# Changing a minibinder against a Neisseria DUF411 protein

The target is a DUF411 domain-containing protein from Neisseria.

Target sequence: MKNKLSFVVLSLLLVACQKTDIQQENMNLQEKTAPLSVVGHSSSYPTSAQKRLKEQLTVNRDANCGCCHQWIEHAKADSWVIKDVVLSSNAKVAEIKDQYAIAPEMRSCHTTVSSSGYVFEGHVPMKAMTAFLENPPENAIGLAVPSMPVGSVGMEDGGHFMPYEVMQLNHDGTYQVFAKIDQPSDQY

Starting minibinder sequence: MREERAKIIEKLIERFIENDIDYEIPSFYMDQLENAKSDEEFFKIALAAQNQMYTYYKLRQEQ

Predicted structure:
Amino acid sequence: MKNKLSFVVLSLLLVACQKTDIQQENMNLQEKTAPLSVVGHSSSYPTSAQKRLKEQLTVNRDANCGCCHQWIEHAKADSWVIKDVVLSSNAKVAEIKDQYAIAPEMRSCHTTVSSSGYVFEGHVPMKAMTAFLENPPENAIGLAVPSMPVGSVGMEDGGHFMPYEVMQLNHDGTYQVFAKIDQPSDQY
Amino acid sequence: MREERAKIIEKLIERFIENDIDYEIPSFYMDQLENAKSDEEFFKIALAAQNQMYTYYKLRQEQ
């Protein structure tokens, strides 16, 4: 086995002792409902201003996180100033997430903090960070891309792509869709 | 409670192995699950892990 976990058989995880709104979902081959959530808001005005928003980004990650490293390389290629903070474990990275009160369902492998104090959790496209920083919502603490969606920035996988949402994180612990990423070109 | 959590974690590991998912992804979820501060937090993380695994399954069937 080449440092990969091998899968062949699907098995549904039984979730007992759960709240009524967290019933066992149909994880068995259920297709995602596609066209319900075409609700995105992205500002696209001054293209040249995007290149000038080069805040310092402090990236907190585990040493063994390859997708974190790939995300950092994308950020450097987009001329962001990166301070790469390699911590001894994912548990240590989680302490940063706790500090920013990032909801567990919004979490990913790395946590980036801009010099202006906003959090960018996970594989947030640089385009989205630029749009957010140009006009941050008053109630926002930052953005998140939950989990590690296949094909997201730093997770590119030979053309395979999982549509995902960039989520705005709010001071009161709520979150809402900031942008929808329906195809790879939406990220760049 | 600990035995129930351990059983859920064990099943998730099996599913990640069955789906040939890169090591860093299950490693992240296992650390989060082991450090969950409540049953509610644990359950939310477990659902996120299951959803991540299901996405890989779907994409590989499209090959």

All structures and binding changes here are computed predictions of each variant's interface, not measurements.

## 1. Y23H

The first design replaced Y23, a helix 2 tyrosine with no consistent target contact, with histidine. It performed about as well in silico as the parent sequence and was not kept. The binder's placement shifted, but the smaller ring found no lasting partner either.

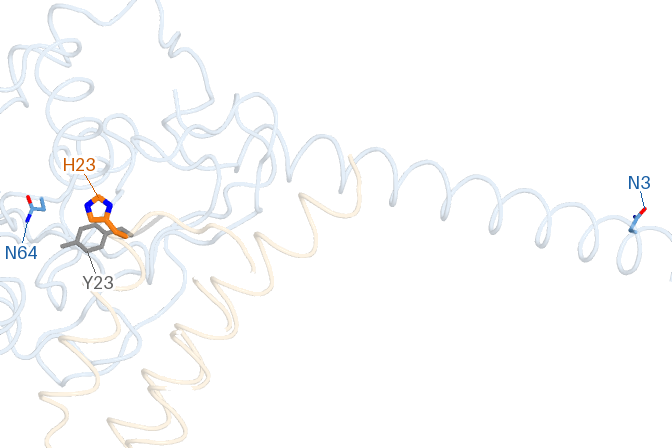
Y23H with target N3 and N64, showing the old side chain in gray, the new one in orange and target residues in blue. Here and below, any dashes link polar atoms that lie close in one sampled model; only those that persist from model to model count as bonds in the text.

## 2. E14L

E14, in helix 1, had no regular partner on the target and was changed to leucine. This design underperformed in silico and was dropped. No reliable binding arrangement emerged, so contacts could not explain the result.

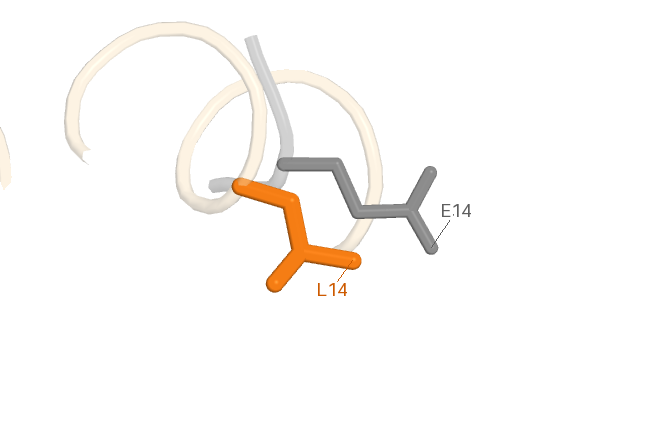
E14L laid onto the parent pose, with no target residue near enough to draw.

## 3. T55Q

In helix 3, T55 rested against target M162. With glutamine there, the design outperformed the parent sequence in silico and took its place. The binder shifted, and Q55 kept the M162 contact while hydrogen bonding to the backbone of target V150. The longer side chain probably let a polar group reach backbone that threonine could not.

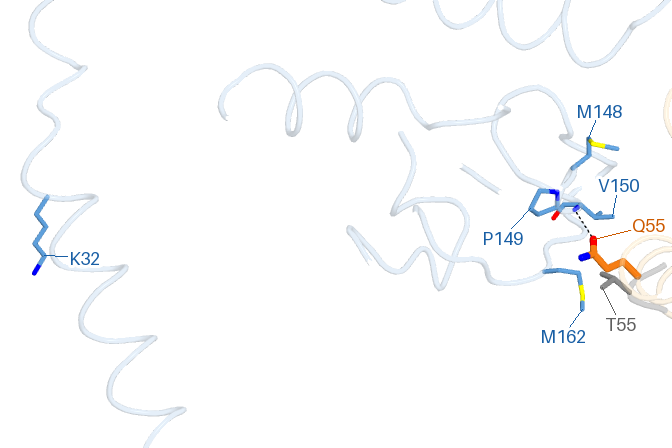
T55Q with target K32, M148, P149, V150 and M162.

## 4. A6K

Lysine replaced A6, a helix 1 residue that did not steadily engage the target. The in silico result was essentially unchanged, and the parent sequence stayed. K6 also remained clear of the target, which likely left its charge with little to affect.

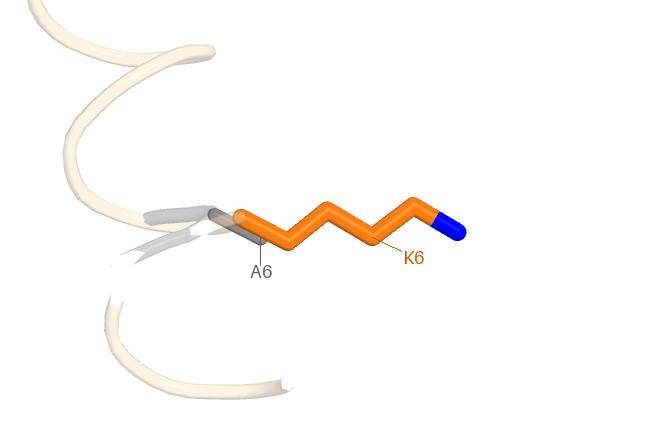
A6K, with no target residue close enough to show.

## 5. E41R

This mutation reversed the charge of E41, a helix 3 residue lying against target P104. It underperformed in silico and was discarded. R41 still met P104 and formed a salt bridge with target D98, but it also sat near the positive target R107. Binder K37 lost its own bridge to D98, and binder E24 lost its packing with target C67. Arginine may simply have exchanged one salt bridge for another while adding repulsion.

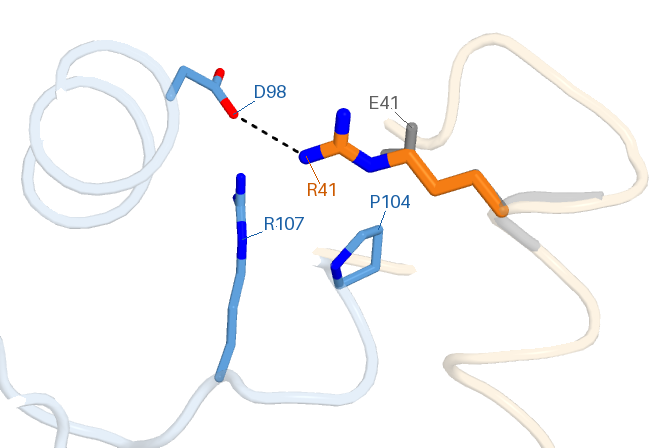
E41R with target D98, P104 and R107, the old binder laid onto the new pose.

## 6. I21V/N35I/E41A

Three positions changed together: loop residue I21 had no persistent target contact, N35 in helix 2 grazed target A91, and E41 lay against target P104. The combination outperformed in silico and became the parent sequence.

In the shifted complex, V21 stayed out of contact, I35 brushed target A94 and A41 only lightly met P104. Binder Q63 lost its hydrogen bond to target H160. Less polar side chains may suit these alanine and proline surfaces, but the contacts offered no clear explanation, and no single mutation could be credited.

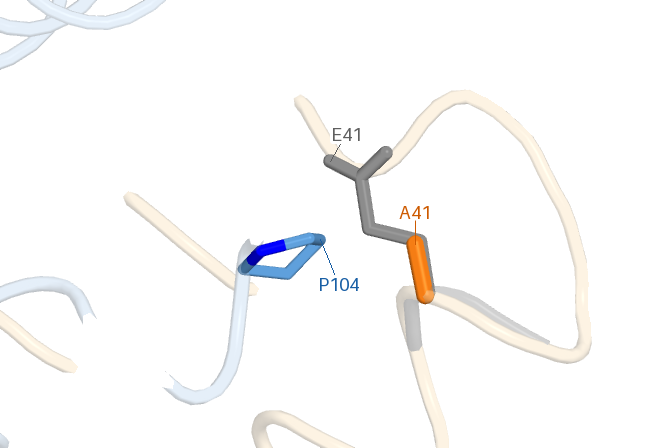
E41A with target P104, the old binder laid onto the new pose.

## 7. Q55M

Q55, which bonded to the backbone of target V150 and leaned on V150 and M162, was changed to methionine. In silico, the design underperformed the parent sequence, so glutamine stayed. The binder moved, and M55 contacted target P149 and M162 without the hydrogen bond. Methionine has similar reach but no amide, which supported the idea that glutamine's advantage over threonine came from bonding to the backbone.

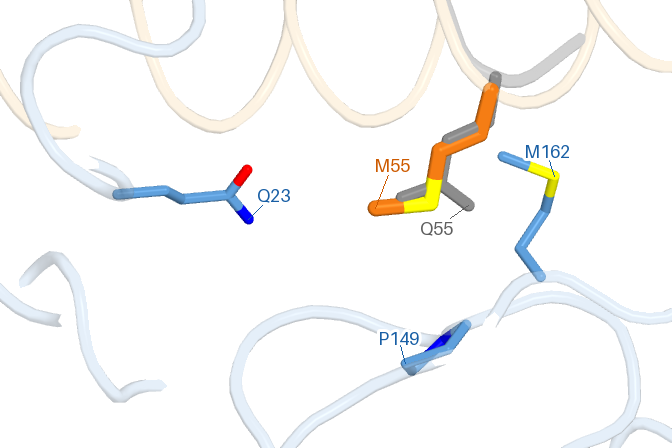
Q55M with target Q23, P149 and M162, the old binder laid onto the new pose.

## 8. K58L

K58 in helix 3 lay alongside target M162 and was mutated to leucine. The resulting design outperformed in silico and was carried forward. L58 kept that contact, and as the binder repositioned, its E62 gained a hydrogen bond to target H160. Leucine plausibly suited the nonpolar methionine better than a side chain ending in a charge.

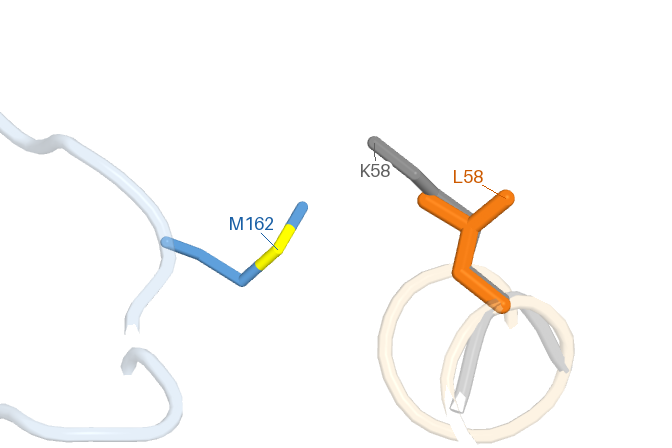
K58L with target M162, the old binder laid onto the new pose.

## 9. K7E

Glutamate replaced K7, a helix 1 lysine without a stable target partner. The design was on a par with the parent sequence in silico and was not adopted. E7 made no lasting contact either. The binder shifted and its E62 lost the bond to target H160, suggesting that this bond alone counted for little.

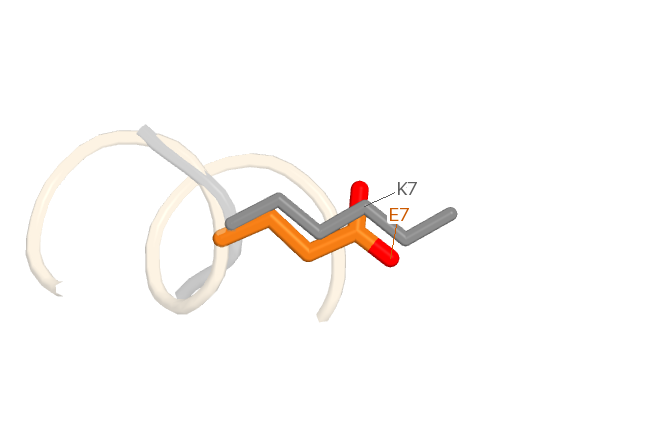
K7E, with no target residue within drawing range.

## 10. M53Y

M53 sat in helix 3 without consistently touching the target. Substituting tyrosine made little difference in silico, and methionine was retained. The ring gained no steady contact, while a change in placement again removed the bond between binder E62 and target H160.

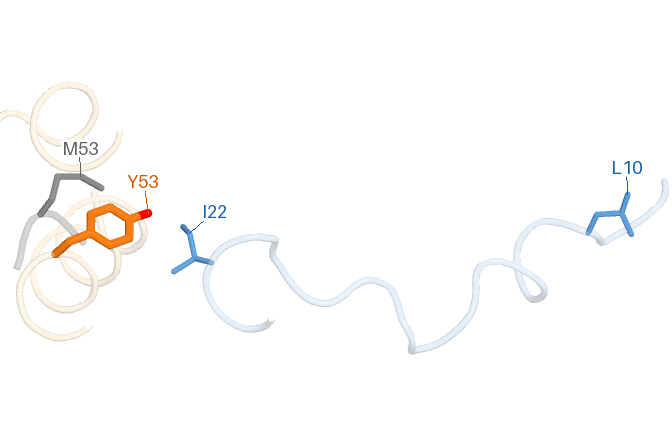
M53Y with target L10 and I22.

## 11. K44R

K44, in helix 3, both packed against target E105 and formed a salt bridge with it. The arginine version underperformed in silico and was set aside. R44 preserved the bridge but leaned on target P104 instead, as the binder shifted and its E62 lost the bond to target H160. Because the charge was unchanged, arginine's broader tip may have fitted less well beside E105.

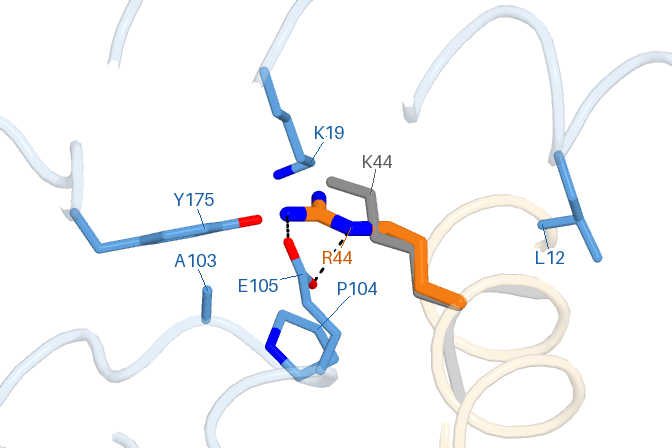
K44R with target residues including A103, P104 and E105, the old binder laid onto the new pose.

## 12. Q52A

Q52 in helix 3 lay against target M148 and hydrogen bonded to its backbone. Shortened to alanine, it gave a design that underperformed by a wide margin in silico, and the parent sequence stood.

A52 merely grazed target S147. In the shifted complex, binder Y29 lost M148 and binder K44 lost both its packing and its salt bridge with target E105, although binder E24 regained target C67. These wider losses suggested that glutamine helped hold the whole binder in position.

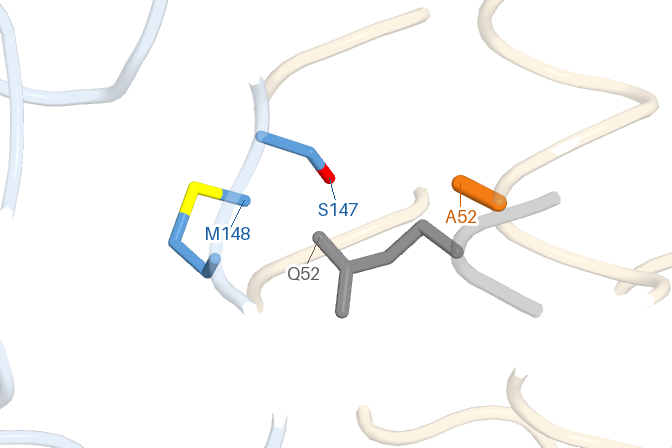
Q52A with target S147 and M148.

## 13. I8W/R15W

Two tryptophans went into helix 1, replacing I8, which had no steady target contact, and R15, which skimmed target L13. The pair heavily underperformed in silico and was rejected.

Neither ring found a lasting partner. The binder moved, losing Q52's packing with target M148, Q55's bond to target V150 and E62's bond to target H160. The added bulk may have disturbed how the helices sat, though the two mutations' effects could not be separated.

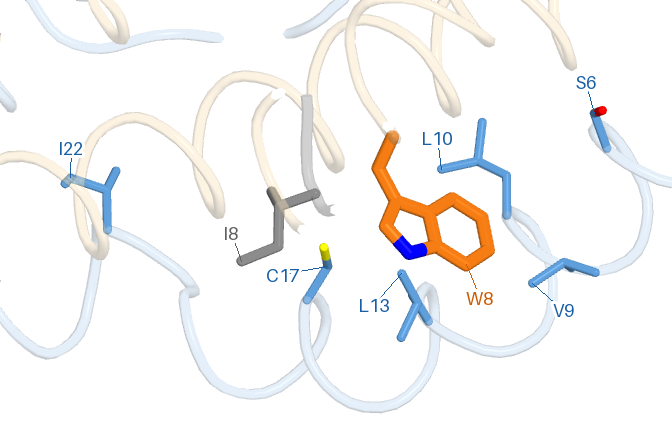
I8W with target S6, V9, L10, L13, C17 and I22.

## 14. M53F

Phenylalanine was tried in place of M53, which still had no regular target partner. This design underperformed in silico and was not retained. F53 made no stable contact, the binder shifted, and its E62 lost the bond to target H160. Tyrosine had done the same without a penalty, so the contacts did not account for the difference.

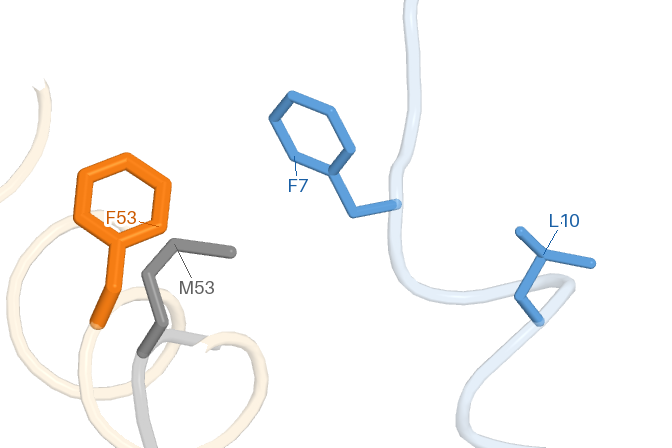
M53F with target F7 and L10.

## 15. F28W/L59I

F28 in helix 2 nestled against target S108, C109 and M148, while L59 in helix 3 met target V150 and H160. Changed to tryptophan and isoleucine respectively, they produced a design that outperformed in silico and became the parent sequence.

With the binder repositioned, W28 kept all three partners and also reached target R107, while I59 kept both of leucine's. The larger ring may have covered its patch more fully, but neither mutation was tested alone.

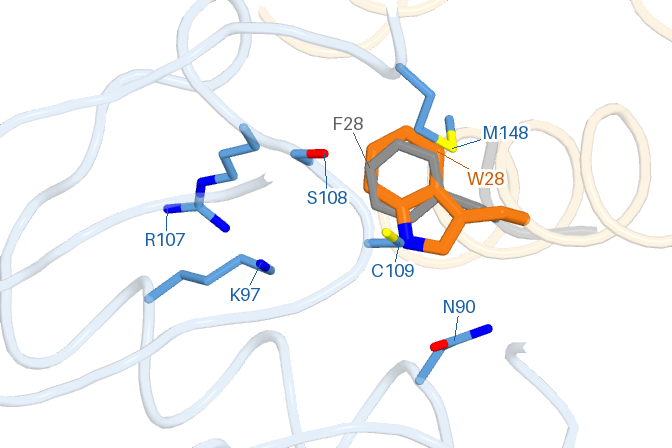
F28W with target N90, K97, R107, S108, C109 and M148.

## 16. E4L/Q52M/L58F

This design replaced E4, which brushed target V8 from helix 1; Q52, which packed against and bonded to target M148; and L58, which rested on target M162. It fell far behind in silico, underperforming the parent sequence, and none of the mutations was kept.

M52 contacted target M148 and M162 without the backbone bond, while L4 and F58 had no steady partners. As the binder shifted, its Q55 lost both packing and bonding with target V150, and its Q50 left target L14. Losing the Q52 amide was a plausible cause, given the alanine result, but the other mutations could have contributed.

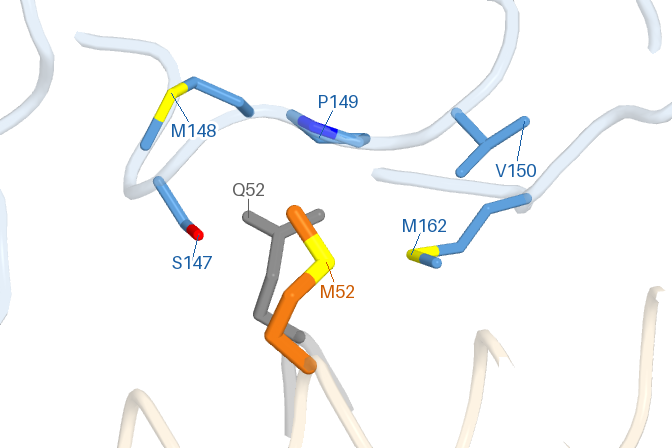
Q52M with target S147, M148, P149, V150 and M162.

## 17. R15K/Q32Y/Q52N

Here the mutations fell on R15, now without a stable target contact; Q32 in helix 2, which lightly touched target N90; and Q52, still bonded to and packed against target M148. In silico, the design greatly underperformed the parent sequence and was dropped.

The binder adopted a different pose. K15 stayed unengaged, while Y32 lay against target N90, A94 and K97 and bonded to the backbone of target S108. N52 bonded to target S147 instead of M148. Asparagine may have been too short to do glutamine's job, although this combination did not isolate it.

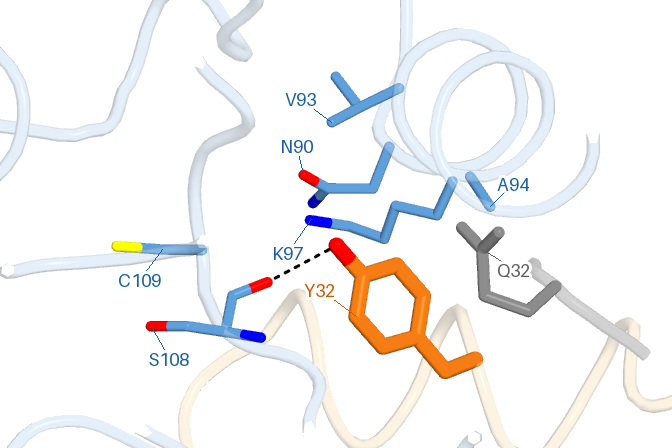
Q32Y with target N90, V93, A94, K97, S108 and C109.

## What the predictions favor

The best design overall was design 15, which carried I21V/F28W/N35I/E41A/T55Q/K58L/L59I. It far outperformed the starting sequence in silico, and its interface was predicted with confidence.

Final sequence: MREERAKIIEKLIERFIENDVDYEIPSWYMDQLEIAKSDEAFFKIALAAQNQMYQYYLIRQEQ

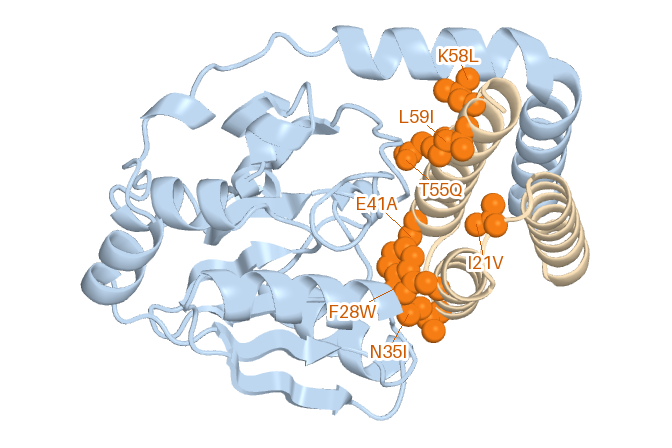
The final complex, with the target in pale blue, the binder in pale orange and side chains that differ from the start as orange spheres.

The predictions favor glutamines at binder positions 52 and 55, where long polar side chains reached the backbone of target M148 and V150. Every design lacking Q52 did far worse, and Q55 beat both threonine and methionine.

Around these bonds, they favor aromatic and nonpolar packing. Binder W28 covered target R107 to C109 and M148, and binder Y29 met M148 while bonding to S147. Binder Y56 and I59 lay against target V150, and leucine at 58 suited target M162 better than lysine. At target P104 and E105, the best design used nonpolar A41 and I45, with K44 supplying the salt bridge. Binder E24 and D31 added hydrogen bonds to target G66 and N90, though neither was varied.

The predictions argue against arginine at binder positions 41 and 44, and against shortening Q52 or removing the amide from either key glutamine. They also discourage adding large hydrophobic side chains at positions without a steady target partner, which never helped here.